Designing a minibinder against a farnesol dehydrogenase-like protein

The target is farnesol dehydrogenase-like isoform X3 from the aphid Aphis craccivora, or possibly one domain of it.

Target sequence: MEKWNGKVAVVTGASSGIGEETCRQLVEKGMIVVGFARREDKLQVLEKDLKGKLGKFYYLKVDLCSEENILEAFDWVKKTLKSVDVLINNAGVWKYSDLLGNTNDWKQMFDTNVIGANICSREAIKIMEEIQIKEGHIININR

Starting binder, 63 residues: MRRFAIVNIFSDDDGGLRVEVELIDVEPDEELLRVVLLILRRVLDLDFSRFEFDGGRVYFYRN

Computed backbone of the complex, before any changes:
Amino acid sequence: MEKWNGKVAVVTGASSGIGEETCRQLVEKGMIVVGFARREDKLQVLEKDLKGKLGKFYYLKVDLCSEENILEAFDWVKKTLKSVDVLINNAGVWKYSDLLGNTNDWKQMFDTNVIGANICSREAIKIMEEIQIKEGHIININR
Amino acid sequence: MRRFAIVNIFSDDDGGLRVEVELIDVEPDEELLRVVLLILRRVLDLDFSRFEFDGGRVYFYRN
């Protein structure tokens, strides 16, 4: 993993489960990690836990149903960290309460969660191409 | 010039993983993928013991 020291990873769905553990492991291995999730309280705990590790952890409150929010987040990463070397798409959650909604609400939520991951991939690739990245990775975790 | 790999990881009904790779002039980094796949094994409680990269595919082995 030494070749990845100081490289930038964006992890979506970072506040629990696979996303949280991915953030922990990548920071411990020396990467700069930016966690995207809606739940700031869990991201703040993760940030506290990762202080002093080999890598560095940042978080951004990001709603993947909002293209504007995603664009702002990737603009921050580009301006602050100058790179996206790895994108890990891990978000995508169905809420029970949304299953009681109408068909348009279901279509909007489902498409937005899928579209949100595609928007993240698009923005990461744009940064990778702009910086002429040597070795980019997009890792999609599909459950 | 595009220099990145797209790695799609799916959980299957058997409690295992299936990995599909799309290469855009870059092979997936084995060390990076190992970190991710071992996280998935632990969090999802999967039973593969090891995996190998061969020809742009990932093969999983069980005990």

Nothing here was measured: the structures are computer models, and the effects on binding were predicted by scoring those modelled interfaces.

The first variant combined S11V and V43E. Ser11, on the binder's first strand, paired with the target's Asn142 through backbone hydrogen bonds, while Val43, on the binder's helix, packed against the target's Ile18. The pair came out ahead in the prediction, and both edits were carried forward. Val11 kept the backbone pairing and added packing on the target's Arg143. Glu43 still lay against Ile18, though close to the like-charged Glu21 of the target. The extra nonpolar surface of Val11 may have helped, but the two edits were not separated.

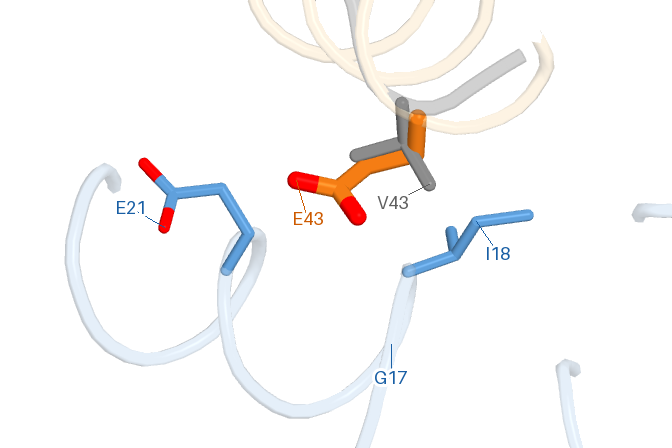
V43E on the binder's helix, with the old side chain in gray, the new one in orange and the target's Gly17, Ile18 and Glu21 in blue. Here and below, any dashes link polar atoms that lie close in one sampled model; the text goes by what most predictions agree on, which may be fewer bonds.

Next came A5K with L44I. Ala5, on the first strand, used its backbone to pair with the target's Gly136 and Ile138. Leu44, on the helix, packed on the target's Ile18. This variant was disfavored by the calculation, so the working design stayed as it was. Lys5 did gain a salt bridge with the target's Glu135 and packing on His137, but Ile44 had no steady contact. Binder residues Val26 and Leu40 also lost their packing on the target's Glu135 and Ile141. The new salt bridge apparently did not make up for the lost packing.

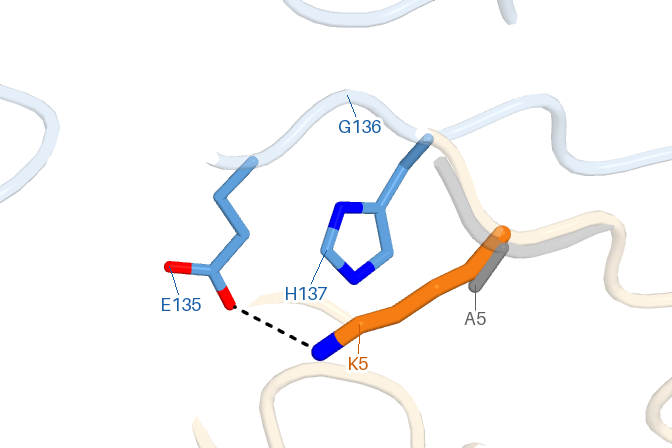
A5K on the first strand, beside the target's Glu135, Gly136 and His137.

Three edits were then made together: R2Y, E31I and E43V. In the working design, Arg2, in the loop before the first strand, formed a salt bridge with the target's Glu129. Glu31, on the helix, packed on the target's Met1 and hydrogen-bonded to its backbone. Glu43 packed on Ile18. The combination was predicted to be severely damaging and was dropped. The model could not place this binder with confidence, so there are no new contacts to read. R2Y and E31I each removed a charged group that had a polar partner, which may have contributed, but no edit can be singled out.

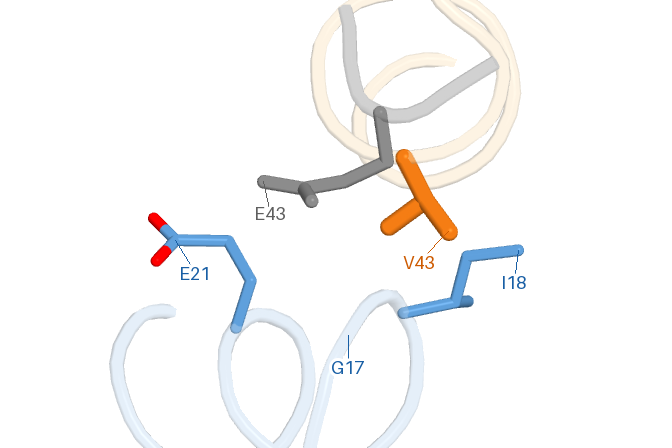
E43V laid onto the earlier design's pose, near the target's Gly17, Ile18 and Glu21.

The variant after that paired R2N with L32H. Arg2 held the salt bridge to the target's Glu129, and Leu32, on the helix, packed among the target's Trp4, Val86, His137 and Ile139. Computed binding went down sharply, and the edits were not kept. Once again the modelled placement was too uncertain to yield contacts. Histidine is more polar than leucine, so it may suit this largely nonpolar spot poorly, although the loss of Arg2's charge could also have mattered.

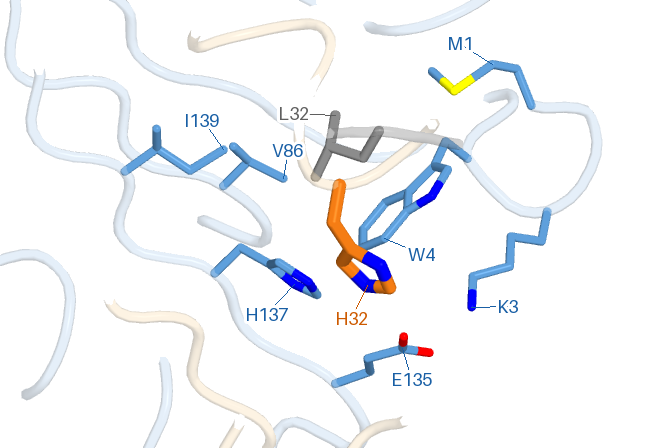
L32H laid onto the earlier design's pose, with the target's Met1, Lys3, Trp4, Val86, Glu135, His137 and Ile139.

L32G tested the same helix position alone, replacing the leucine that packed on Trp4, Val86, His137 and Ile139. It too fell far behind in the prediction, and Leu32 stayed. No reliable set of contacts came out of the model. Glycine has no side chain to fill the space between those target residues, which is a likely reason for the drop. Here there is no second edit to share the blame.

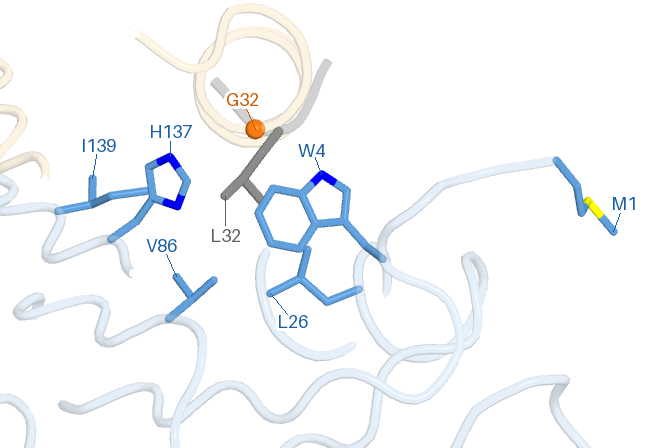
L32G on the helix, with the target's Met1, Trp4, Leu26, Val86, His137 and Ile139.

R2K was another single edit, at the loop position where Arg2 formed its salt bridge with the target's Glu129. It was predicted to be tolerated, with essentially no change, and the working design kept its arginine. Lys2 made the same salt bridge and also packed on Glu129. Both side chains are long and positively charged, which probably explains why one can stand in for the other.

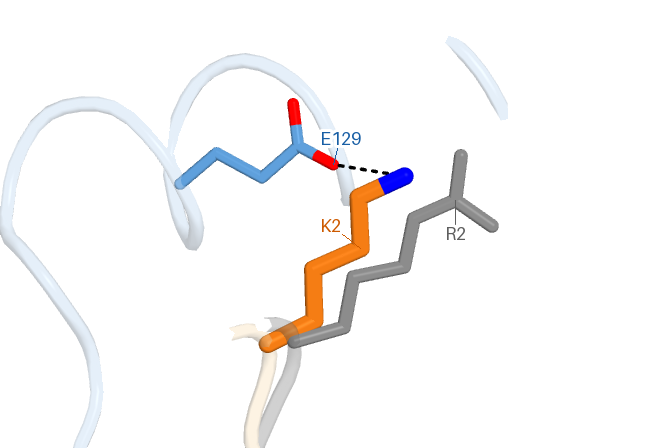
R2K in the binder's first loop, facing the target's Glu129.

Another triple followed: R2Q, P28K and I39T. Arg2 had its salt bridge to Glu129, Pro28, in the loop before the helix, only brushed the target's His137, and Ile39, on the helix, packed on the target's Ile18, Glu21, Thr22 and Gln25. The prediction put this variant far behind, and none of it was retained. Gln2 made only slight contact with Glu129 and Ile133, Lys28 touched nothing steadily, and Thr39 kept only Glu21. Arg3 also lost its packing on the target's Lys134. The missing salt bridge and the smaller nonpolar contact at position 39 both fit the result, but their shares are unknown.

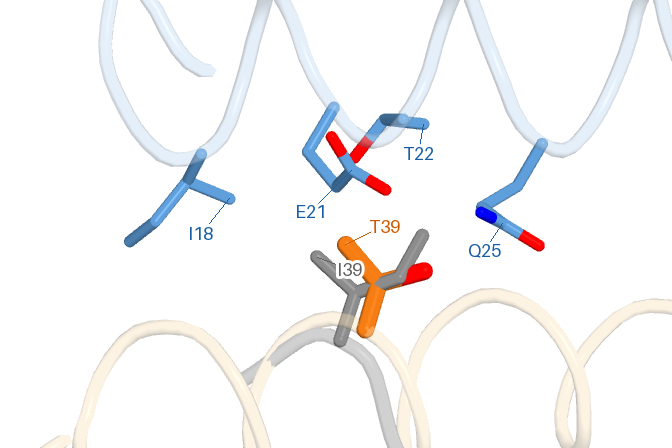
I39T on the helix, with the target's Ile18, Glu21, Thr22 and Gln25.

F10W, E31K and L44I were tried together. Phe10, on the first strand, packed on the target's Asn142; Glu31 packed on Met1 and hydrogen-bonded to its backbone; Leu44 packed on Ile18. The set came out behind, so the working design was unchanged. Trp10 still packed on Asn142 and Lys31 on Met1, but the hydrogen bond at position 31 was gone. Ile44 lost its steady contact, and Leu40 its packing on Ile141. Those losses are consistent with the weaker prediction, without showing which edit caused it.

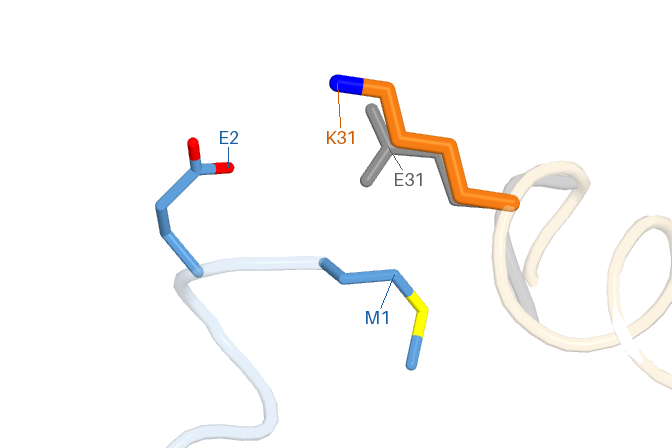
E31K on the helix, near the target's Met1 and Glu2.

A5H returned to the first strand, where Ala5's backbone paired with the target's Gly136 and Ile138. The calculation disfavored this single edit, and alanine remained. His5 kept the backbone pairing, packed on the target's His137 and hydrogen-bonded to it. Elsewhere, Asp29, in the loop before the helix, lost its own backbone hydrogen bond to His137, and Val35 exchanged packing on Met1 for packing on Lys29. The larger side chain may have disturbed its surroundings, but the contacts alone do not settle the matter.

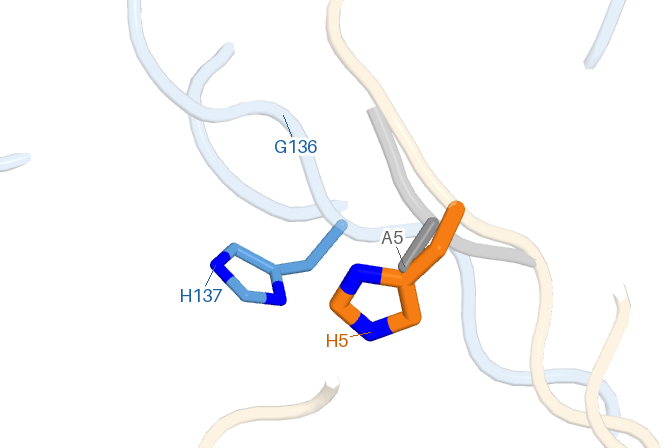
A5H on the first strand, beside the target's Gly136 and His137.

The next strand position was tested with I6V. Ile6 made only light contact with the target's Ile138 and Asn140. The swap was predicted to be neutral, and the isoleucine was kept. Val6 made the same light contacts, while Val35 gained packing on the target's Lys29. Valine is only slightly smaller than isoleucine and just as nonpolar, so little change is unsurprising.

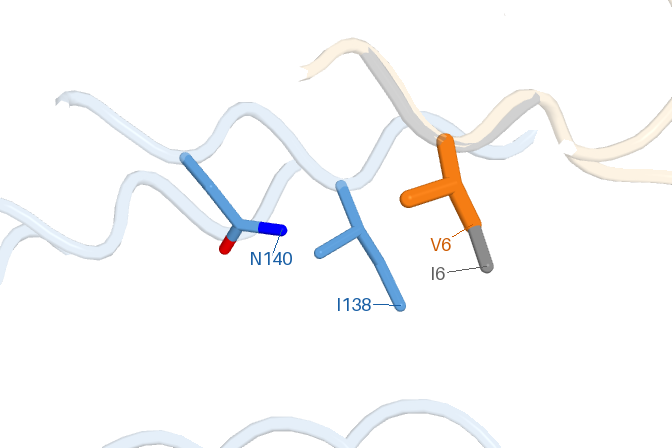
I6V on the first strand, with the target's Ile138 and Asn140.

I9L, P28G and L44F came as a group. Ile9, on the first strand, packed on the target's Ile139 and paired through its backbone with Asn140 and Asn142. Pro28 grazed His137, and Leu44 packed on Ile18. Computed binding fell a long way, and all three edits were left out. Yet Leu9 kept its pairing and also packed on Ile141, Gly28 still grazed His137, and Phe44 still packed on Ile18. Val11 lost its packing on Arg143, and Leu40 its packing on Ile141. These changes do not clearly explain so large a drop.

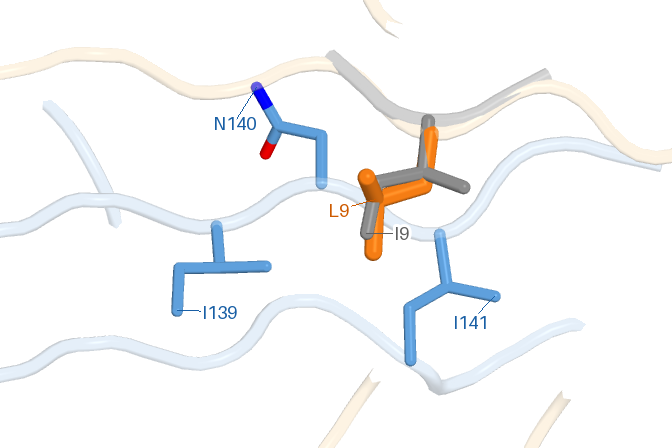
I9L on the first strand, with the target's Ile139, Asn140 and Ile141.

V7F was made alone. Val7, on the first strand, paired through its backbone with the target's Ile138 and Asn140 and packed on Ile139. The edit was predicted to be advantageous, and Phe7 entered the working design. It preserved the pairing and packed on both His137 and Ile139, while Ala5 and Asp29 also gained packing on His137. Phe4 and Leu40 lost packing on Met128 and Ile141. The larger aromatic surface is a plausible source of the gain in this setting.

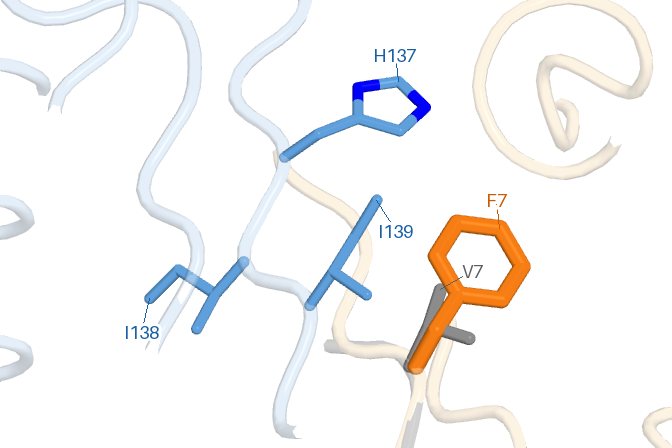
V7F on the first strand, with the target's His137, Ile138 and Ile139.

The variant that followed joined F4M, F7V and I39V, the middle edit restoring the starting valine. Phe4, on the first strand, packed on the target's Ile125 and Gly136; Phe7 packed on His137 and Ile139; Ile39 packed on Ile18, Glu21, Thr22 and Gln25. Together they were favored by the calculation, and all three were carried forward. Met4 packed on Met128 as well as Ile125 and Gly136, and Val39 kept all four of its neighbors. Val7 kept only its backbone pairing. Arg2 now packed on Met128, and Ile6 on Ile138. The fuller nonpolar contact around Met4 may have helped, but the edits were not tested apart.

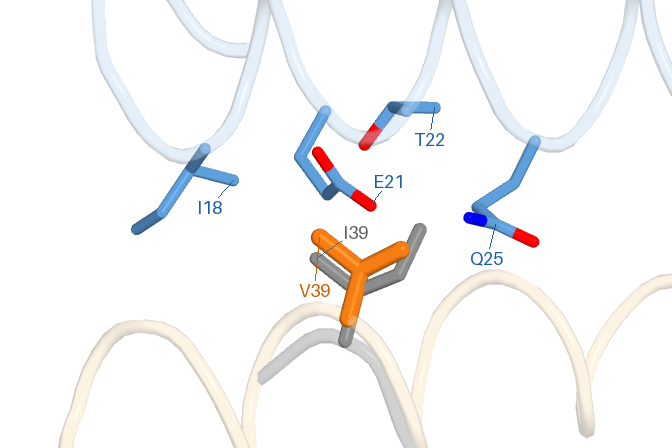
I39V on the helix, with the target's Ile18, Glu21, Thr22 and Gln25.

M4Y, I6R and R62V were combined next. Met4 packed on Ile125, Met128 and Gly136, Ile6 packed on Ile138, and Arg62, in a loop near the binder's end, had no steady contact. The prediction came out worse, and the edits were discarded. Tyr4 kept Met4's contacts and added Ile138, Arg6 still packed on Ile138, and Val62 touched nothing steadily. Arg2, however, lost its packing on Met128 and Glu129 and its salt bridge with Glu129. Losing that pairing of opposite charges fits the decline.

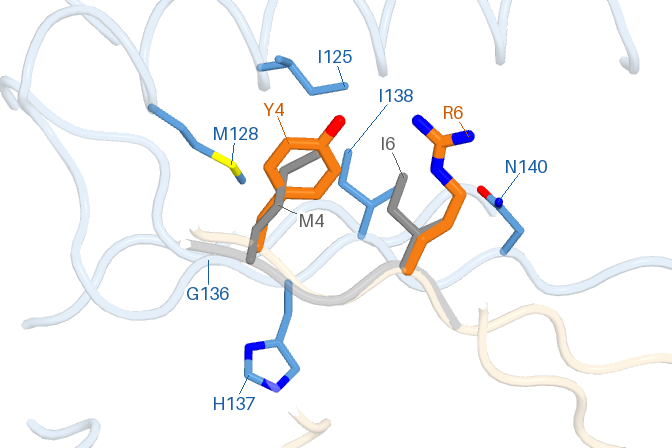
M4Y and I6R on the first strand, with the target's Ile125, Met128, Gly136, His137, Ile138 and Asn140.

Three strand positions changed at once in M4R, V7P and V11K. Met4 packed on Ile125, Met128 and Gly136; Val7 paired through its backbone with Ile138 and Asn140; Val11 paired with Asn142 and packed on Arg143. The variant was predicted to be heavily damaging, and the working design was left alone. Its modelled position was not dependable enough to describe contacts. Proline lacks the backbone N–H that strand pairing commonly uses, so V7P is a reasonable suspect, though not an isolated one.

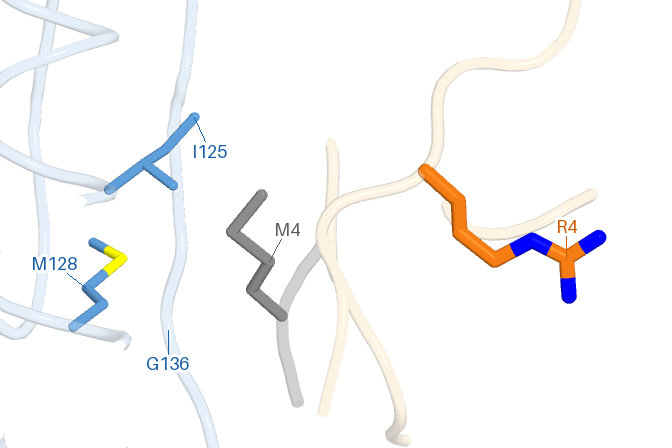
M4R laid onto the earlier design's pose, with the target's Ile125, Met128 and Gly136.

I6R was then made by itself, replacing the isoleucine that packed on the target's Ile138. It was predicted to be damaging, and Ile6 stayed. Arg6 still packed on Ile138 and Ala5 gained packing on His137, but Arg2 lost Met128 and Val35 lost Gln25. A charged side chain is probably a poorer match for Ile138 than a nonpolar one.

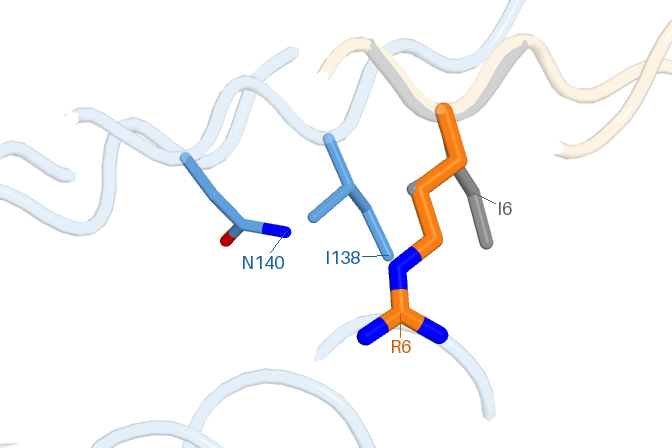
I6R on the first strand, with the target's Ile138 and Asn140.

E31V, V35E and L40R altered three places on the helix. Glu31 packed on Met1 and hydrogen-bonded to its backbone, Val35 packed on Met1, Gln25 and Leu26, and Leu40 packed on Ile18 and Ile141. Computed binding dropped steeply, and the edits were rejected. No trustworthy contacts could be read from the model. Putting charges at two positions that had packed on nonpolar residues may be part of the cause, but the three edits cannot be told apart.

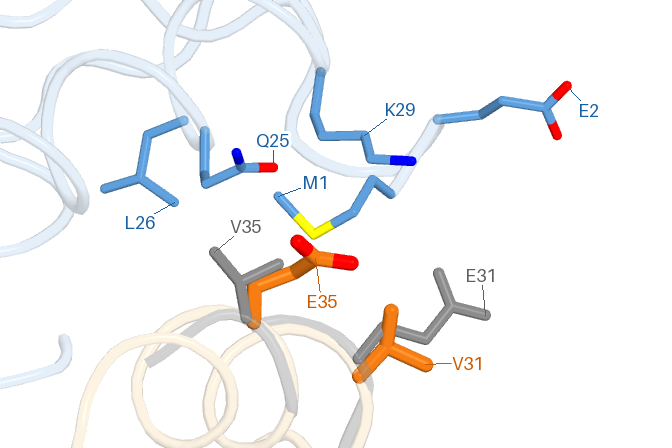
V35E and E31V on the helix, with the target's Met1, Glu2, Gln25, Leu26 and Lys29.

The overall best is therefore the design that took in F4M, F7V and I39V. Against the start it carries F4M, S11V, I39V and V43E, and its predicted binding is far better.

Final binder: MRRMAIVNIFVDDDGGLRVEVELIDVEPDEELLRVVLLVLRRELDLDFSRFEFDGGRVYFYRN

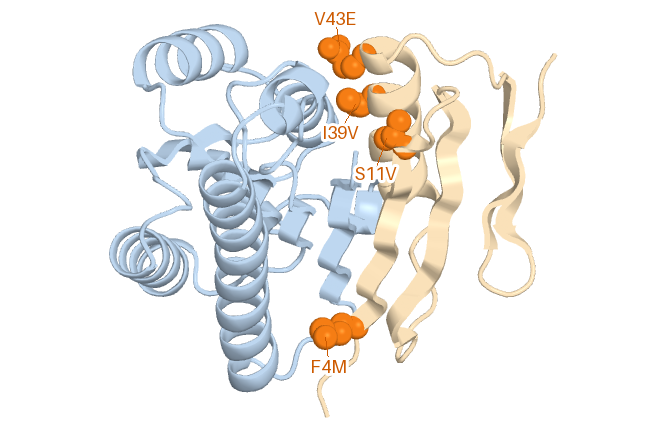
The whole final complex, with the target in pale blue, the binder in pale orange and the side chains that differ from the start as orange spheres.

What the predictions favor for this target is a binder strand paired along target residues 136 to 142, with a helix packed beside it. On the strand, position 5 favors a small alanine, since lysine (tested with L44I) and histidine both did worse. Position 6 accepts isoleucine or valine but not arginine. Position 7 needs its backbone pairing; phenylalanine helped in one setting, yet valine sits in the best design. Methionine at 4 and valine at 11 belong to winning combinations, so their separate worth is unproven.

On the helix, Leu32 is the clearest requirement: a sizeable nonpolar side chain among the target's Trp4, Val86, His137 and Ile139. Positions 35, 39 and 40 also appear to suit nonpolar side chains, and Glu31 a polar link to Met1, though those hints come from grouped edits. Leu44 is best left alone, as every variant that changed it fell behind, always in company. At position 2, a long positive side chain should face the target's Glu129; arginine and lysine are predicted to serve equally well.

The things to avoid are polar or missing side chains at 32, a charge at 6, and bulk at 5 added for the sake of one new contact.